Designing a minibinder against a bacterial HPt domain

The target is a bacterial protein containing an HPt (histidine phosphotransfer) domain. Its site is mostly helical, with a hydrophobic patch bordered by acidic residues and a serine-rich stretch.

Target sequence: MEWVDRKVLQQLAEDIGPDMLPVVIAVFIEEVGEQLSQLRPLYEQGEWEALARVAHSMKSSCGSYGAMTSYQQVMALEMASKQADVAEAERQLQLLEASLPQVLAFLTDYQ

Starting binder, 69 residues: MSPRIRLEAARAIQRVLASDYDQRTKLYGIRNIREYPEADWRAFLDRYEGAPKAERRAEIDRLVEAYRQ

Predicted complex (target, then binder):
């Protein structure tokens, strides 16, 4: 399975400049890794508004890098959070905890 | 471009990519960041070196918004 769509990454490299891509990827990895670590505590604390806001930002980032599986999962997490749907939010959080490390590993080795 | 300037430009680009803006607006923001003069980046670094991470992020957000217009 390809966790990141390479065509999207190639377009991103063209948009930002190929020499900038490794540095921008490193910033994404740091930022999204930090955001991922925030999700479980926010879920456990019932901080639905904050959880939705963090998921919303992660959704935009995932889409920009072509991480479409994680994109769909954070979108579902954002929606569940806005509805305070506890069971759905936990399901998507578990999926993200499995998928996002794979995205970050892929991007770490890209190039 | 110095490694410090490249890092701050990358942080600005990531802020644009993580934003709510539509793709056209994101591309304009990215282009403006790429065209931001080195002297202005140097002034940013001089002003915000040692500042808390959140304060630097907030200033990057302000720069991104200013260049979007």
């Amino acid at each position: 399975m390809e966790w990141v769509d390479r065509k999207v990454l190639q377009q991103l490299a063209e948009d930002i400049g190929p020499d900038m891509l490794p540095v921008v990827i490193a910033v994404f990895i740091e930022e999204v890794g930090e955001q991922l670590s925030q999700l479980r505590p926010l879920y456990e604390q019932g901080e639905w508004e904050a959880l939705a806001r963090v998921a919303h930002s992660m959704k935009s980032s995932c889409g920009s890098y072509g991480a479409m599986t994680s994109y769909q999962q954070v979108m579902a997490l954002e929606m569940a959070s806005k509805q305070a749907d506890v069971a759905e939010a936990e399901r998507q959080l578990q999926l993200l905890e499995a998928s996002l490390p794979q995205v970050l590993a892929f991007l770490t080795d890209y190039q | 471009m110095s490694p410090r300037i490249r890092l701050e430009a990358a942080r600005a680009i990531q802020r644009v990519l993580a934003s709510d803006y539509d793709q056209r607006t994101k591309l304009y923001g990215i282009r403006n960041i790429r065209e931001y003069p080195e002297a202005d980046w140097r002034a940013f670094l001089d002003r915000y070196e040692g500042a808390p991470k959140a304060e630097r992020r907030a200033e990057i957000d302000r720069l991104v918004e200013a260049y979007r217009q």

All structures and binding changes here are computed, with none confirmed by measurement. Each round makes substitutions in the reference, the best binder so far.

Round 1 is Leu17Met + Ile30Val. Leu17, in the binder's first helix, touches target Leu12, Ser64 and Tyr65, while Ile30, in the second, meets target Ile16. Predicted binding trails the reference by far. The variant has no reliable placement, perhaps because flexible methionine and shorter valine fit the patch poorly.

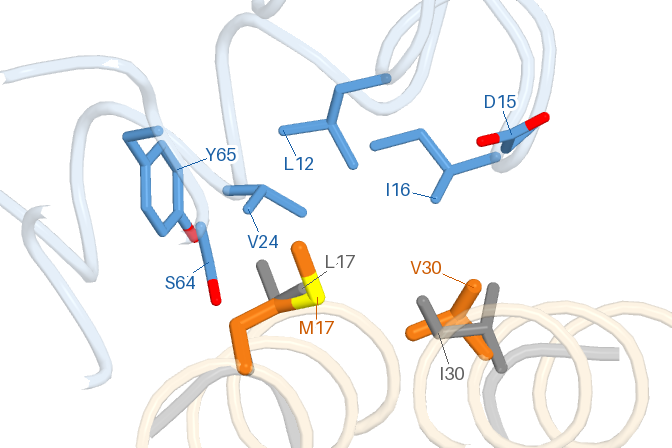
Leu17Met + Ile30Val, with old side chains gray, new ones orange, and target residues, including Leu12, Ile16 and Tyr65, blue. Throughout, dashed lines are the polar contacts of just the one model drawn; only those that persist from model to model count as bonds in the text.

Round 2, Leu17Arg + Asp20Glu, changes the same leucine and a loop aspartate that hydrogen-bonds to target His56. The modelled binder greatly underperforms the reference. No convincing complex emerges. A charge among hydrophobic neighbors is a likely cost, though the longer acid may contribute.

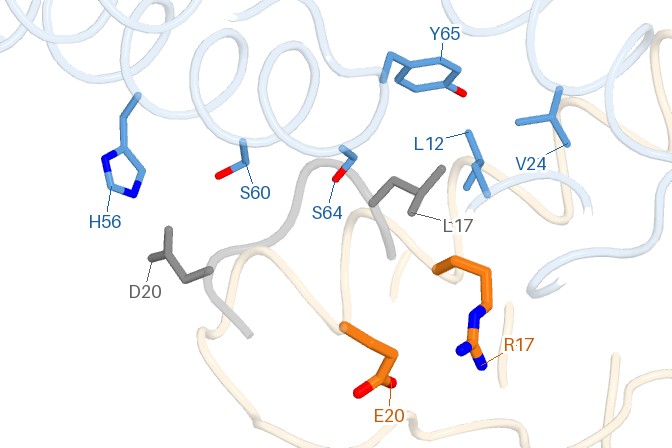
Leu17Arg + Asp20Glu overlaid on the reference pose, with target Leu12, His56 and Tyr65.

Round 3 is Ala54Asp + Arg57Met, in the fourth helix. Ala54 has no lasting contact, and Arg57 forms a salt bridge with target Glu34. The complex is predicted to hold about as before, so the reference stays. Neither new residue engages the target, suggesting the bridge is dispensable.

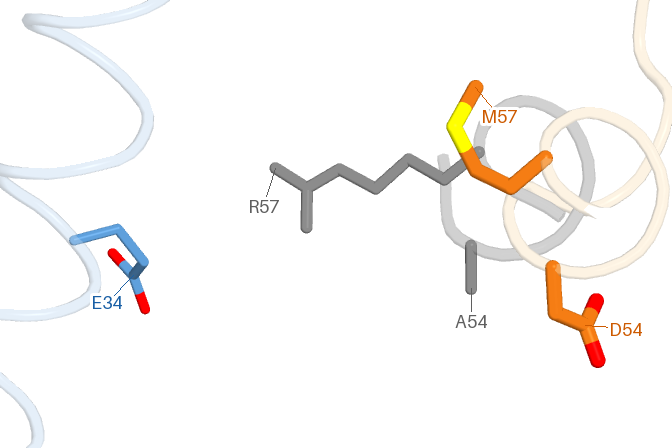
Ala54Asp + Arg57Met, with target Glu34.

Round 4 is Arg11Met + Gln14Asn. Both original residues rest against target Val27, and Gln14 also touches target Phe28 and Glu31 and hydrogen-bonds to Ser61 and Tyr65. With these substitutions, expected binding is much worse. The binding mode becomes uncertain, and asparagine may be too short to reach those hydroxyls.

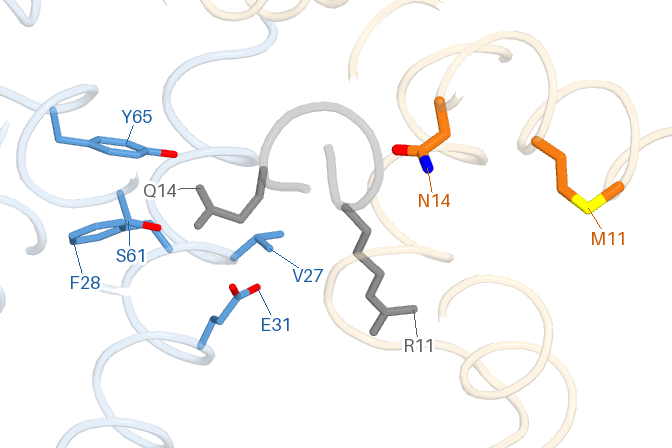
Arg11Met + Gln14Asn overlaid on the reference pose, with target Val27, Ser61 and Tyr65.

Round 5, Ala39Ile + Arg57Met, changes a loop alanine without steady contacts and the arginine paired with target Glu34. The mutant is predicted to bind far more tightly and becomes the reference. Neither new side chain holds the target, although binder Arg6 gains a hydrogen bond to the backbone of target Asp19. Comparison with round 3 hints at an indirect role for Ile39, but that round also carries Ala54Asp, and the contacts hardly explain so large a gain.

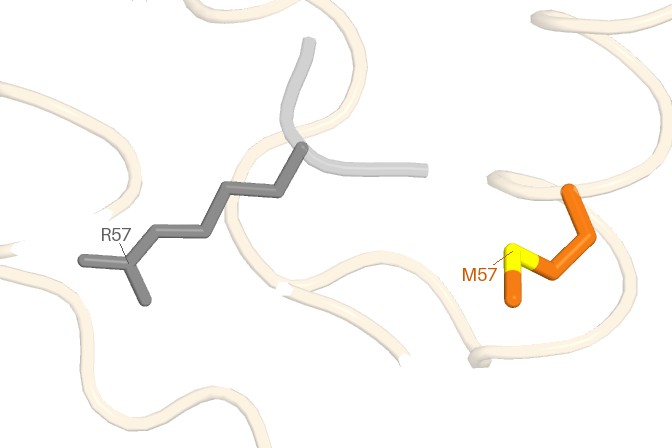
Arg57Met, with the old binder overlaid on the new pose.

Round 6 is Leu7Val + Arg11Pro. Leu7 grazes target Val23 and Val27, and Arg11 lies against the latter. Computed binding falls far short of the reference. Val7 still brushes Val23 and Pro11 still meets Val27, so the cost may come from proline straining the first helix.

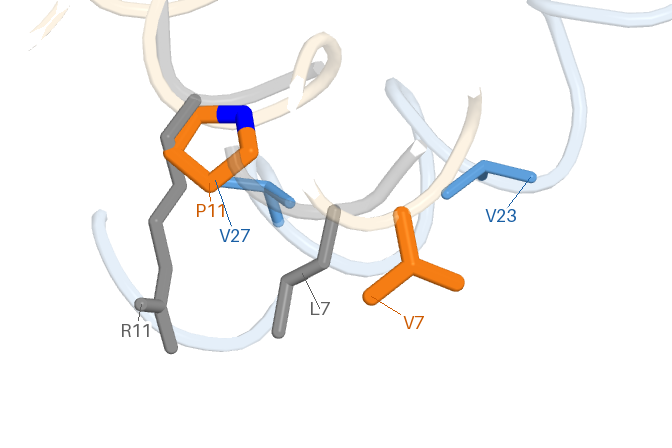
Leu7Val + Arg11Pro, with target Val23 and Val27.

Round 7, Lys53Asn + Arg56Phe, replaces two fourth-helix residues with no persistent target contact. The modelled binder outperforms the reference and replaces it. The new residues also stay off the target, and Arg6 loses its hydrogen bond to the target backbone, so the contacts leave this gain unexplained.

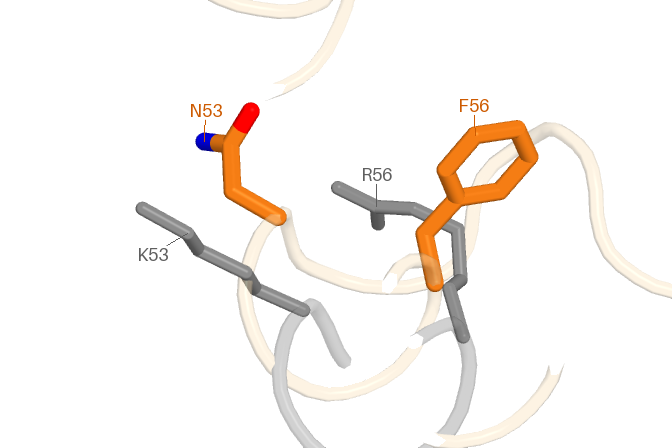
Lys53Asn + Arg56Phe on the binder.

Round 8 is Arg6Lys + Ala10Ser. Arg6 now forms a salt bridge with target Asp19 and touches Met20 and Val23, while Ala10 sits against target Val23 and Val24. Predicted strength is about unchanged, and the reference stays. Lysine keeps the bridge but loses Met20, and serine touches both valines. Preserving charge at one position and small size at the other seems sufficient.

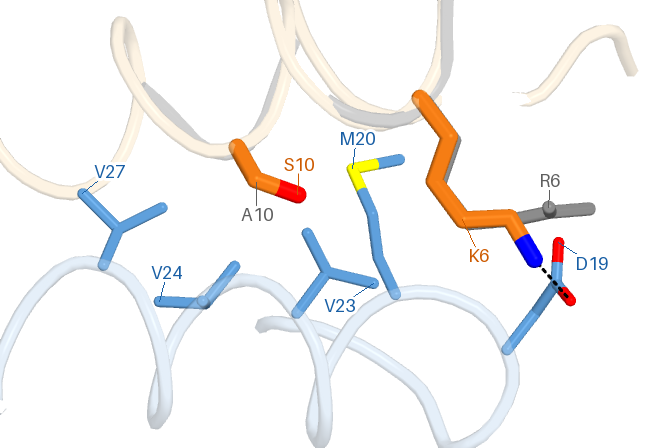
Arg6Lys + Ala10Ser, with target Asp19, Met20, Val23 and Val24.

Round 9, Ala10Val + Leu17Ile, changes that alanine and the leucine beside target Leu12, Ser64 and Tyr65. With this pair, the binder is expected to bind much worse. Val10 loses target Val24, while Ile17 picks it up and leaves Leu12. Both side chains branch close to the backbone, which may spoil the helix's fit despite new polar contacts elsewhere.

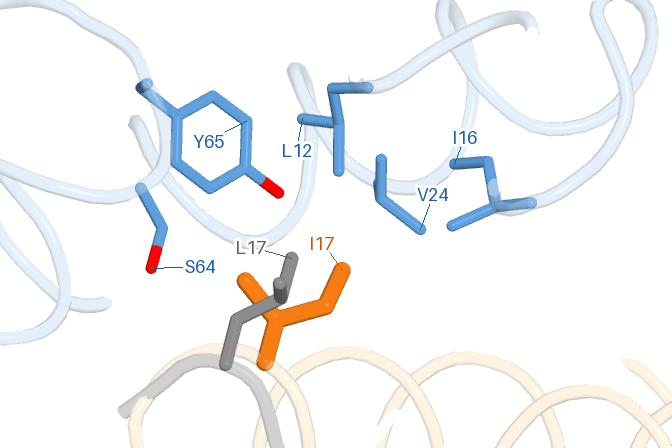
Leu17Ile, with target Leu12, Val24, Ser64 and Tyr65.

Round 10 is Ala9Glu + Ile13Glu. Ala9 touches target Met20, and Ile13 covers target Ile16 and Val24. The mutant is predicted to bind far less tightly than the reference. It finds no dependable orientation, probably because burying carboxylates against hydrophobic residues is costly.

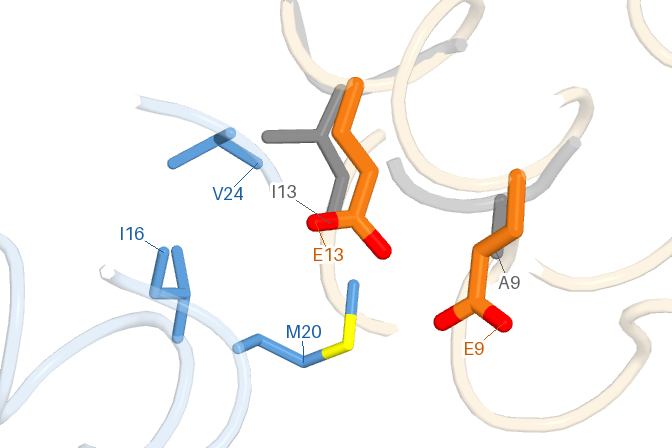
Ala9Glu + Ile13Glu, with target Ile16, Met20 and Val24.

Round 11, Arg11Tyr + Ile13Glu, changes the arginine on target Val27 and the same isoleucine. Modelled binding lags far behind the reference. Placement is again uncertain. Glu13 is the suspect shared with round 10, although neither round isolates it.

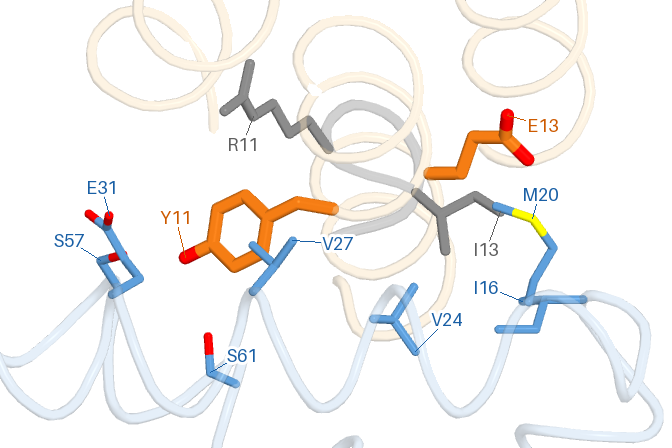
Arg11Tyr + Ile13Glu, with target Ile16, Val24 and Val27.

Round 12 is Gln14Glu + Ala18Met. Gln14 hydrogen-bonds to target Ser61 and Tyr65, while Ala18 skims target Glu31, Ser57, Ser60 and Ser61. The binder is computed to perform far below the reference. Glu14 keeps the Tyr65 bond but loses the one to Ser61, and Met18 makes only glancing contacts. Glutamate lacks the amide's hydrogen-bond donor and may also be repelled by target Glu31.

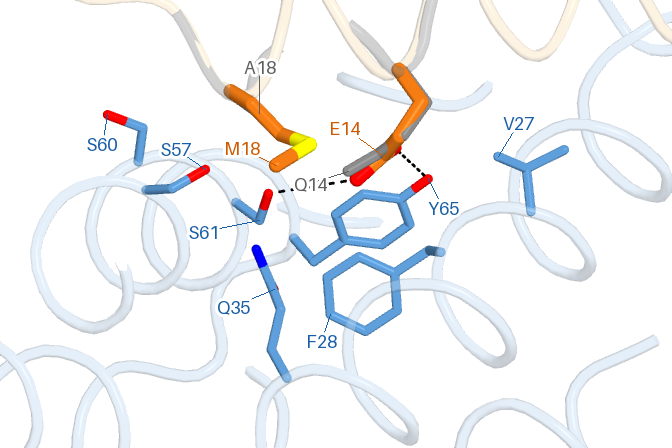
Gln14Glu + Ala18Met, with target Phe28, Ser61 and Tyr65.

Round 13, Leu7Lys + Arg11Gly, changes the leucine grazing target Val23 and Val27 and the arginine resting on Val27. The predicted complex weakens. Lys7 only brushes Val23, and Gly11 scarcely reaches Val27. Glycine probably costs both packing and helix stability.

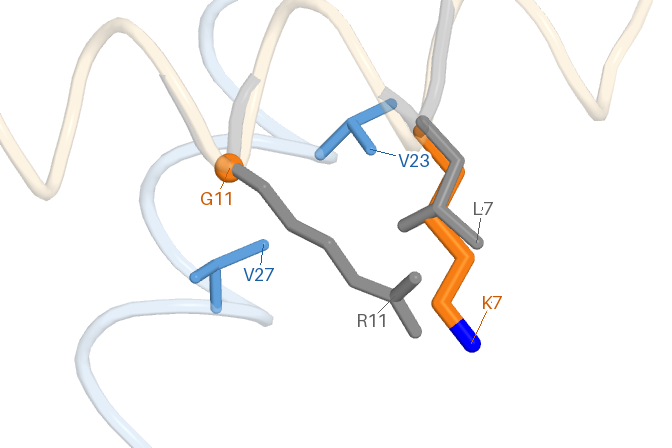
Leu7Lys + Arg11Gly, with target Val23 and Val27.

Round 14, Ala10Met + Arg11Val, replaces neighbors that together cover target Val23, Val24 and Val27. With these in place, expected binding is much poorer. No clear binding mode remains. Methionine may overfill the alanine's space, and valine is less comfortable in a helix than arginine.

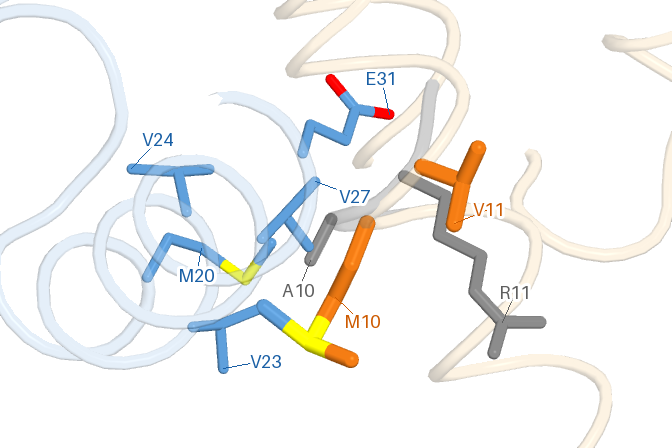
Ala10Met + Arg11Val, with target Val23, Val24 and Val27.

Round 15 is Ala9Val + Ile30Arg, at residues touching target Met20 and Ile16, respectively. The mutant is predicted to bind far more weakly than the reference. Val9 keeps Met20, but Arg30 leaves Ile16 and the binder shifts, with Gln14 losing target Phe28. Loss of hydrophobic support from the second helix is a plausible cause.

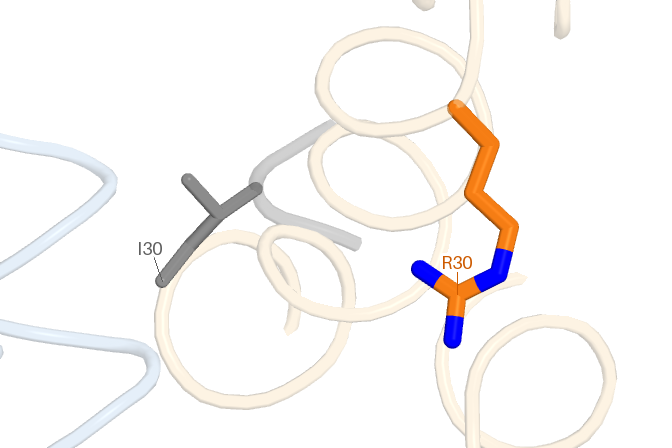
Ile30Arg, with the old binder overlaid on the new pose.

Round 16, Gln14Leu + Asp20Glu, changes the glutamine bonded to target Ser61 and Tyr65 and the aspartate bonded to target His56. Computed binding trails the reference by a wide margin. The variant cannot be placed with confidence. Leucine's inability to make the glutamine's hydrogen bonds likely matters, though Glu20 may share the blame.

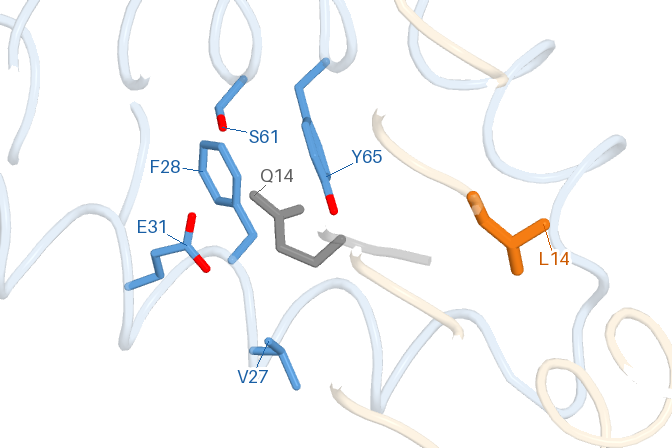
Gln14Leu overlaid on the reference pose, with target Phe28, Ser61 and Tyr65.

The best design is the one from round 7, carrying Ala39Ile + Lys53Asn + Arg56Phe + Arg57Met, and it is predicted to bind far better than the start.

Final sequence: MSPRIRLEAARAIQRVLASDYDQRTKLYGIRNIREYPEIDWRAFLDRYEGAPNAEFMAEIDRLVEAYRQ

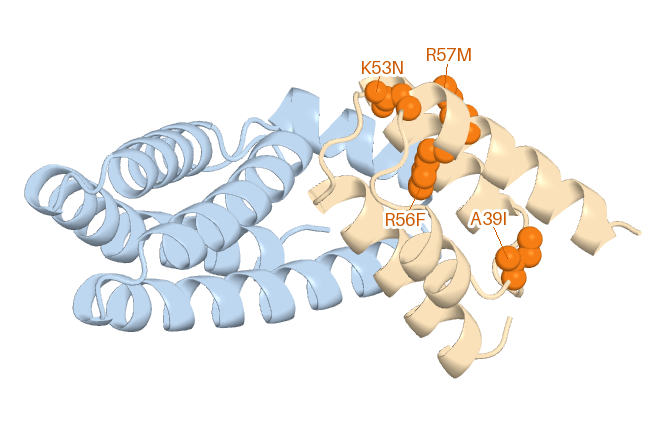
The final complex, with the target pale blue, the binder pale orange, and side chains that differ from the start as orange spheres.

The predictions favor keeping the interface side chains, since both gains come from pairs of substitutions whose new residues make no steady target contact. Because every round changes two positions, individual preferences remain inferences.

The binder's first helix carries most of the interface. It appears to need a positive residue at 6 facing target Asp19, a small one at 10 against the valines, hydrophobic Ile13 and Leu17 on the patch, and the length and amide of Gln14 for target Ser61 and Tyr65. Arg11 on target Val27, Asp20 on target His56 and Ile30 on target Ile16 support the edges. The predictions disfavor charge at 13, 17 or 30, extra bulk at 10, reshaped side chains at 14 or 17, and proline or glycine at 11.